# Interface mutations in a minibinder designed against a MIP18 family-like protein

Target, a bacterial MIP18 family-like domain-containing protein: MTDKNIDETKTIPSEEEIKNVLMAVEDPEIHINIIDLGLIYKIERDEINHQVSVDMTLTTPACPYGPQLLGQTHAILARLPNVKDVKINTVWSPKWDPRVHASESAQMMLGLI

Starting binder, 71 residues: SKAEELIKVLEKLIKVFDDEDFRYYLRKKIKDVKNGDMSEENIRDNLEYFKEVLKEKLKAMGLEAAELLHQ

This is the structural model for those sequences.
Amino acid sequence: MTDKNIDETKTIPSEEEIKNVLMAVEDPEIHINIIDLGLIYKIERDEINHQVSVDMTLTTPACPYGPQLLGQTHAILARLPNVKDVKINTVWSPKWDPRVHASESAQMMLGLI
Amino acid sequence: SKAEELIKVLEKLIKVFDDEDFRYYLRKKIKDVKNGDMSEENIRDNLEYFKEVLKEKLKAMGLEAAELLHQ
Repeated sequence: MTDKNIDETKTIPSEEEIKNVLMAVEDPEIHINIIDLGLIYKIERDEINHQVSVDMTLTTPACPYGPQLLGQTHAILARLPNVKDVKINTVWSPKWDPRVHASESAQMMLGLI
Repeated sequence: SKAEELIKVLEKLIKVFDDEDFRYYLRKKIKDVKNGDMSEENIRDNLEYFKEVLKEKLKAMGLEAAELLHQ
């Protein structure tokens, strides 16, 4: 708790700033970031507790890169300024569907359009 | 309980994975489970997922050892 520079008079990063840093996290096989893939279902900001929570899914339940993605996502969010706590909820509903959840550019890269 | 089972699986994952970011995530997740910050359904789904992750990791570790011995 005291080993991180927290200025309680300052706000935590905005949802857009959080999304921008998450773009650095890529699926290591596909090389598409988790935002464009649509793996982040919800971002919650708690200004009172200086907490960031995300609902995150994986491309399949058997994704071999799940541990790496969960670790990278946690680490990048934990480095955000004025964030005391990070929660990552791994969720499976709704089922990930790239035609629904992935961005247009990601769908093009995946050969869906 | 399912919560206790999940904690035990997460503890085993910490022992077998070398990825420090994932290990840090696992330690934080254990704390969340102990604090009651997960629904019963979320606990059950995560237990199923992480049991499979552990199973596949142990299988990969055994396969790698067998390959090294074969050389």

The site comprised a target helix (G66 to A78), a strand (D85 to T90) and loops bearing L58, P61, A62 and W92. The binder faced it with helices 2 and 3 and nearby loops. Binding was never measured, and all structures and outcomes described here were computed. Each mutant was built on and compared with the reference, the best design up to that point.

## Contacts around the target helix

The first mutant, Y to A at position 24, K to R at 29 and Y to H at 49, ranked far worse than the starting design. Binder Y24 had rested on target H74, K29 had hydrogen-bonded to the I88 backbone, and Y49 had lain against L58, P61 and W92. No reliable pose emerged. Lost aromatic surface was a plausible cause, although the mutations could not be separated.

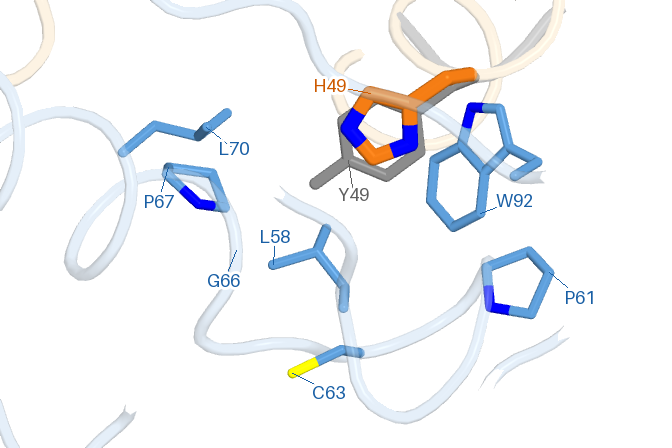
Y to H at binder position 49, overlaid on the earlier pose near target L58, P61 and W92, with the old side chain gray, the new one orange and target residues blue. Dashes in these pictures mark polar contacts in a single prediction; the discussion ignores those that don't recur across predictions.

Predicted affinity fell sharply with F to L at position 17 and Y to I at 25. Binder loop residue F17 had covered target P67, while Y25 in helix 2 had contacted L70, H74 and I88 and hydrogen-bonded to T90. The mutant could not be placed with confidence, suggesting that branched aliphatic groups replaced one or both flat rings poorly.

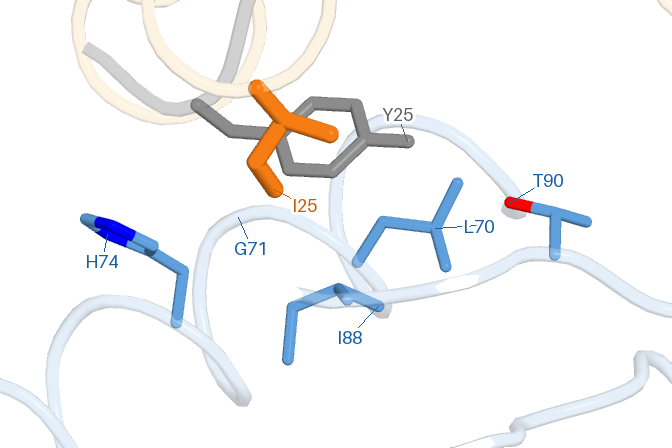
Y to I at binder position 25, with target L70, H74, I88 and T90.

Combining D to H at position 21 with Y to F at 25 was predicted to be strongly deleterious. Binder D21, in helix 2, had sat against target G71 and A75, small residues that allow a close approach. Histidine added bulk there, and phenylalanine lacked the hydroxyl that had bonded to target T90. With the pose uncertain, neither change could be singled out.

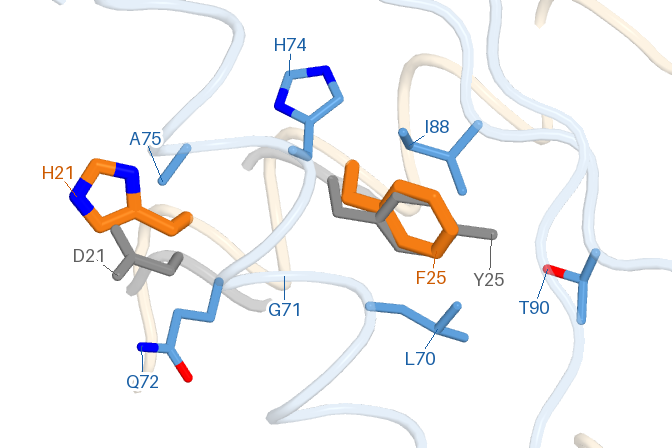
D to H at binder position 21 and Y to F at 25, with target G71, A75 and T90.

A mutant carrying D to Y at position 21 and F to M at 22 was predicted to bind far worse. Binder F22 had covered the nonpolar target residues P67 and L70. No dependable complex was obtained, but a large ring facing target G71, or a flexible chain replacing phenylalanine, might have spoiled the fit between the helices.

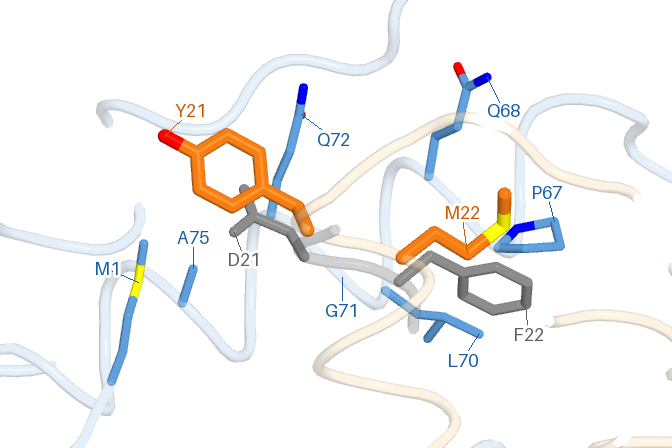
D to Y at binder position 21 and F to M at 22, with target P67, L70, G71 and A75.

Changing F to W at position 22 and Y to M at 25 was expected to hurt severely. Both original rings had met target L70, and the mutant had no well-defined placement. Enlarging one ring while removing the other kept the patch hydrophobic, which suggested that its shape also mattered.

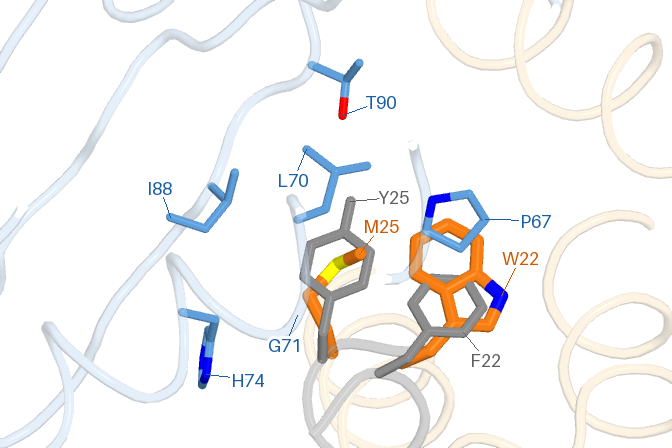
F to W at binder position 22 and Y to M at 25, with target P67, L70, H74 and I88.

With F to Y at position 22 and D to Y at 45, the binder ranked far worse. Y22 still reached target P67 and L70, and Y45 in helix 3 still met W92. Binder D32 gained a salt bridge to target K87, but K28 lost its hydrogen bond to the V86 backbone and F50 left L70. Accommodating either tyrosine may have shifted the surrounding interface.

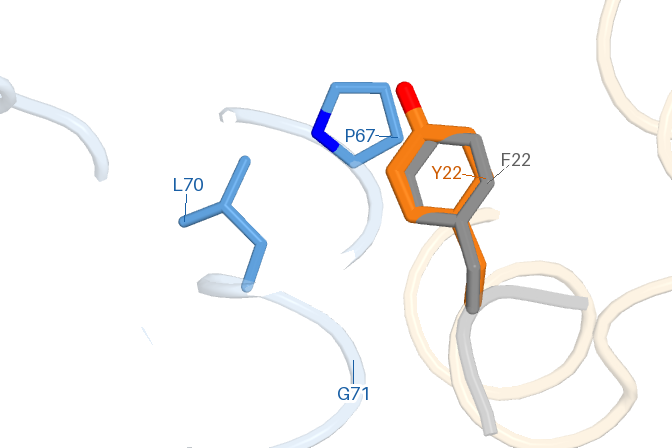
F to Y at binder position 22, with target P67, L70 and G71.

A large drop in predicted affinity followed F to A at position 22 and F to H at 50. Both phenylalanines had contacted target L70, whereas A22 met P67 and Q68, and H50 had no stable partner. Binder Y25 traded target H74 and I88 for P67, and D21 traded A75 for Q72. The binder appeared to slide once its nonpolar cover over L70 was reduced.

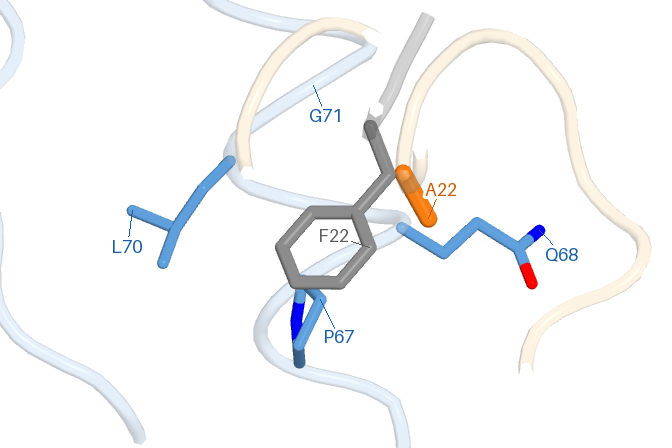
F to A at binder position 22, with target P67, Q68 and L70.

## The target strand and flanking loops

The pairing of K to W at position 29 and F to M at 50 was predicted to be highly deleterious. Binder W29 only grazed target I88, whose backbone lysine had hydrogen-bonded, and M50 scarcely reached L70. Binder F22 also lost L70, K28 its bond to V86, and D45 its contact with W92, consistent with a general loosening. The starting design remained the reference.

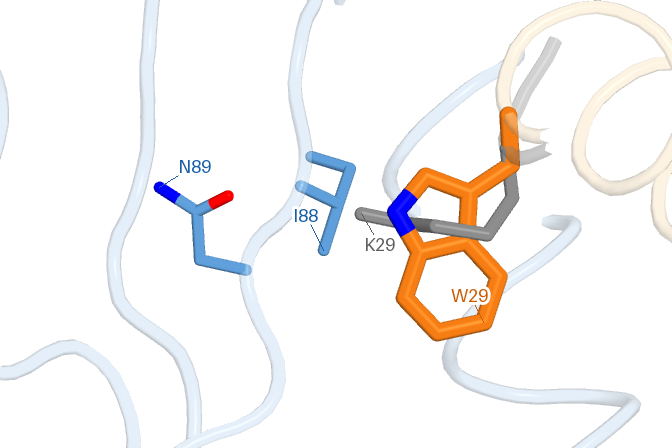
K to W at binder position 29, with target I88 and N89.

The mutant with E to Q at position 52 and E to R at 56 was predicted to bind better and became the reference. Neither helix 3 glutamate had engaged the target steadily, nor did Q52, but R56 reached target A62. Binder D32 also formed a salt bridge with target K87. The long arginine may have helped by extending the interface, although reduced negative charge could also have contributed.

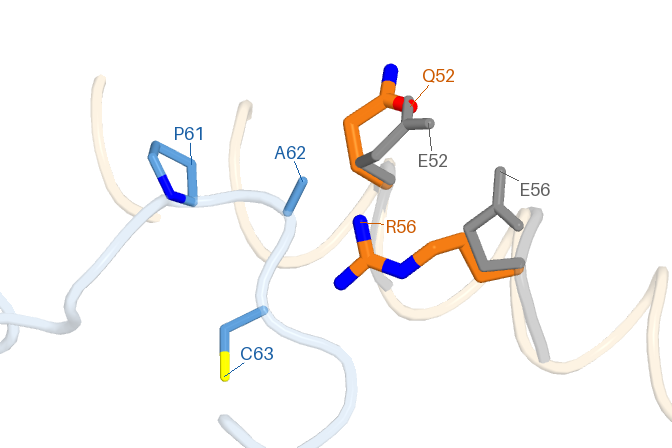
E to Q at binder position 52 and E to R at 56, with target P61, A62 and C63.

Introducing D to G at position 21 and K to R at 29 made the design rank far worse. The original residues had contacted target G71 and A75 and the I88 backbone, respectively, and the new pose was unreliable. Glycine could have destabilized helix 2, but the arginine, shared with the first mutant, could not be ruled out.

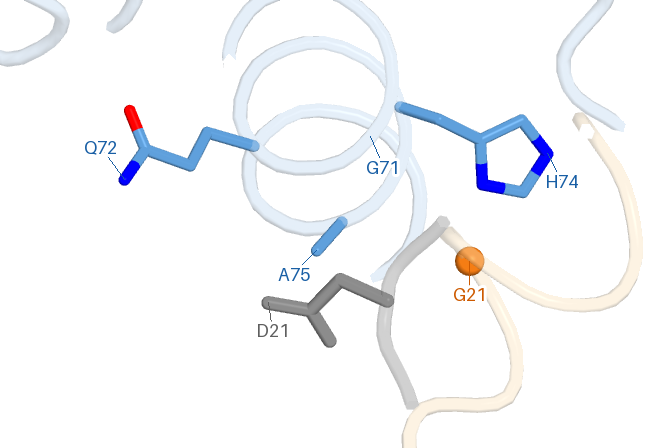
D to G at binder position 21, with target G71, Q72 and A75.

Together, K to Q at position 29, N to S at 42 and D to T at 45 were predicted to be beneficial, and all were carried forward. Binder Q29 merely brushed target I88, S42 gave up a marginal contact, and T45 touched W92 only lightly. Binder N46 also lost its bond to the T90 backbone. However, binder D37 exchanged its salt bridge with target K87 for a backbone hydrogen bond, and R56 bonded to the P61 backbone. The binder may have settled more favorably, but the mutated residues' own contacts did not explain the gain.

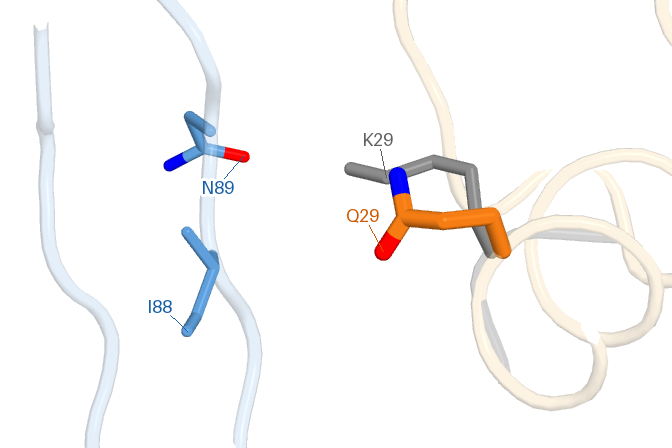
K to Q at binder position 29, with target I88 and N89.

Predicted affinity fell with D to S at position 19 and R to Q at 56. Binder loop residue 19 lost a faint contact with target Q68. The shorter, neutral Q56 no longer bonded to the target P61 backbone and hardly reached A62. This seemed the likelier cause, though it was not isolated.

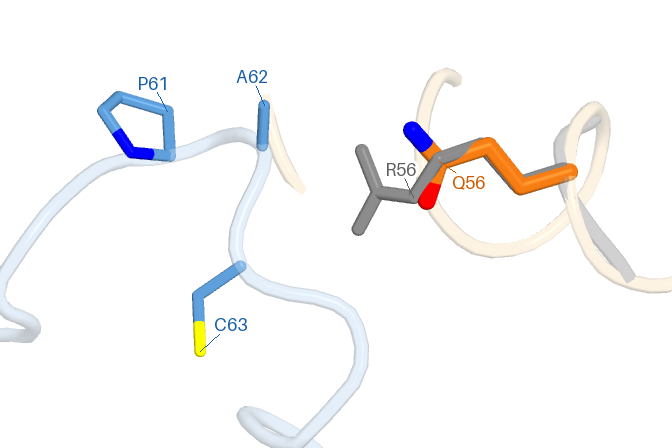
R to Q at binder position 56, with target P61, A62 and C63.

Mutating K to R at position 31 and S to Q at 42 raised predicted affinity, giving a new reference. Position 31 had no lasting target contact in either form. Unlike serine, binder Q42 lay against target N89 and hydrogen-bonded to the T90 backbone. Its longer reach plausibly outweighed the loss of the bond from binder Y25 to T90 and a new approach of like charges, binder D32 and target D85.

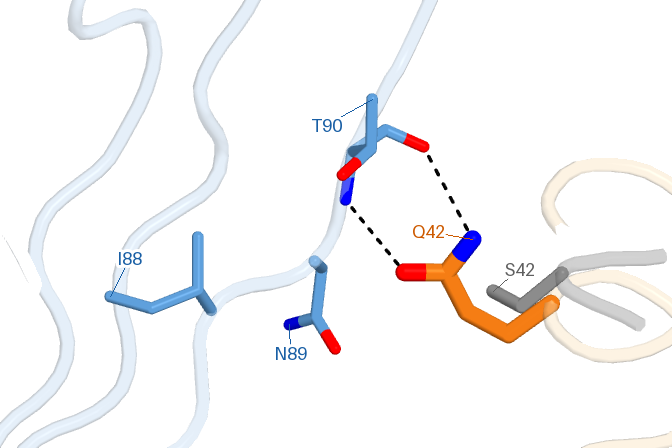
S to Q at binder position 42, with target I88, N89 and T90.

## The central packing surface

The combination of D to N at position 21, Y to H at 25 and D to V at 37 ranked far worse. Binder D21 had faced target G71 and A75, Y25 had spanned L70, H74 and I88, and D37 had bonded to K87. No trustworthy pose was found. The smaller, more polar histidine may have filled tyrosine's place poorly, though either aspartate could also have mattered.

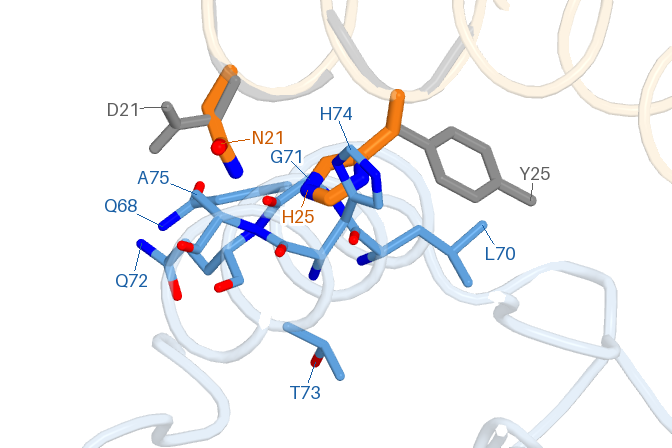
D to N at binder position 21 and Y to H at 25, overlaid on the earlier pose near target L70, G71, H74 and A75.

Substituting F to L at position 17 and F to W at 50 was expected to hurt greatly. Binder L17 lost target P67, while W50 kept L70 and extended to P67. Binder D21 left G71 and formed a salt bridge with target R79, and Q42 lost its packing against N89. The new contacts probably reflected a displaced binder.

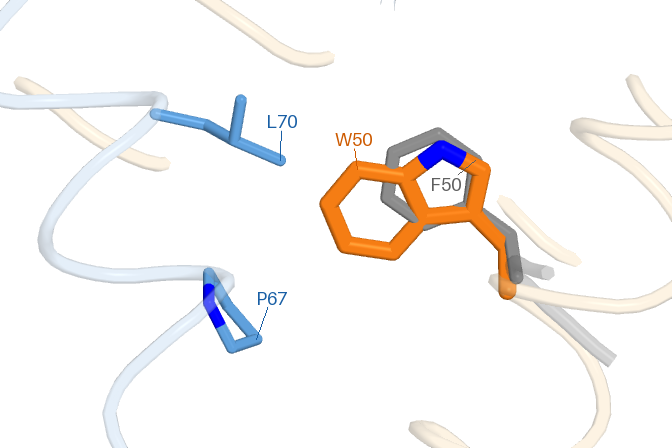
F to W at binder position 50, with target P67 and L70.

Much weaker binding was predicted for F to I at position 22 with Y to A at 49. Binder I22 retained target P67 and added Q68, while A49 kept P61 and W92 but fell short of L58. Hydrogen bonds appeared at target T90 and W92, yet binder K28 lost its links to D85 and V86, and D21 left G71. The polar gains apparently could not compensate for the missing rings.

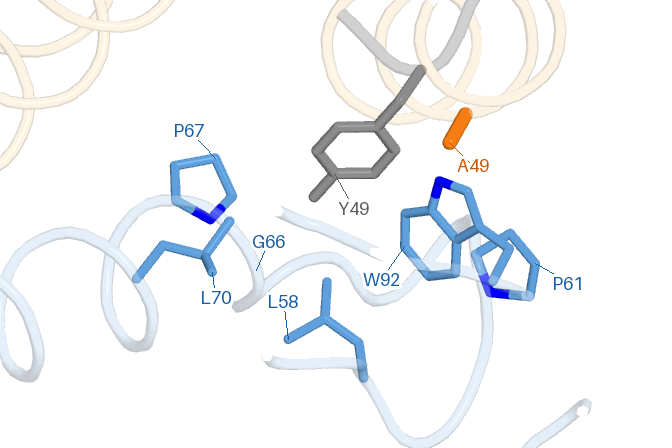
Y to A at binder position 49, with target L58, P61 and W92.

A mutant bearing D to L at position 21, Q to H at 42 and V to Y at 53 ranked far worse. Binder L21 kept target G71 and A75 and added Q72. H42 hydrogen-bonded to target N89 instead of the T90 backbone. Y53 bonded to the target P64 backbone and pressed against P67, which valine had only skimmed. Apart from the lost T90 bond, the contacts offered little explanation.

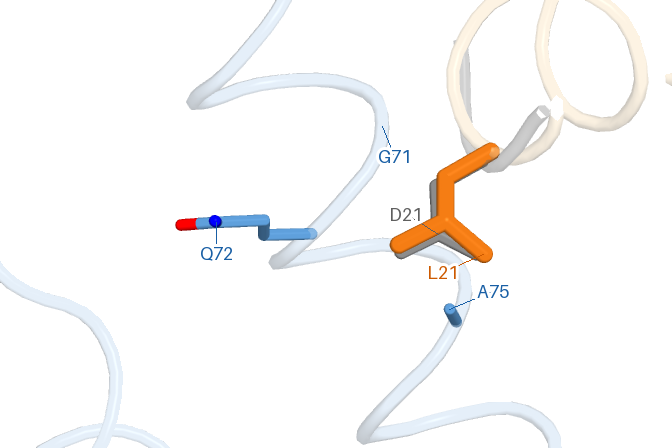
D to L at binder position 21, with target G71, Q72 and A75.

## The interface as a whole

The best design ranked far better than the start and carried K to Q at position 29, K to R at 31, N to Q at 42, D to T at 45, E to Q at 52 and E to R at 56.

Final binder: SKAEELIKVLEKLIKVFDDEDFRYYLRKQIRDVKNGDMSEEQIRTNLEYFKQVLKRKLKAMGLEAAELLHQ

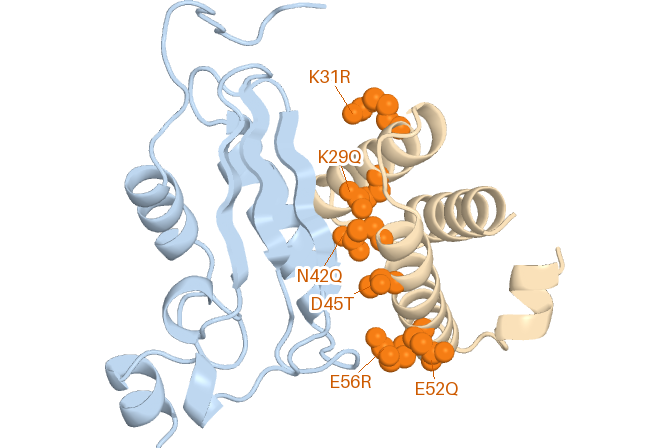
The final complex, with the target pale blue, the binder pale orange and side chains that differ from the start as orange spheres.

The predictions favored retaining the binder's aromatic center: F17 and F22 on target P67, Y24 on H74, Y25 across L70, H74 and I88, F50 on L70, and Y49 against L58, P61 and W92. They also favored a compact aspartate at binder position 21, opposite target G71 and A75. Binder K28, never mutated, supplied a positive charge for target D85 and a hydrogen bond to the V86 backbone.

Predicted gains came at the rim and accompanied long polar side chains that reached the target backbone, namely binder Q42 at T90 and R56 at P61. Binder positions 29 and 45 accepted neutral polar residues. The predictions argued against shrinking, enlarging or changing the polarity of the central rings, or replacing D21. Every such mutant ranked far worse, even when it gained contacts, although none of these mutations was tested alone.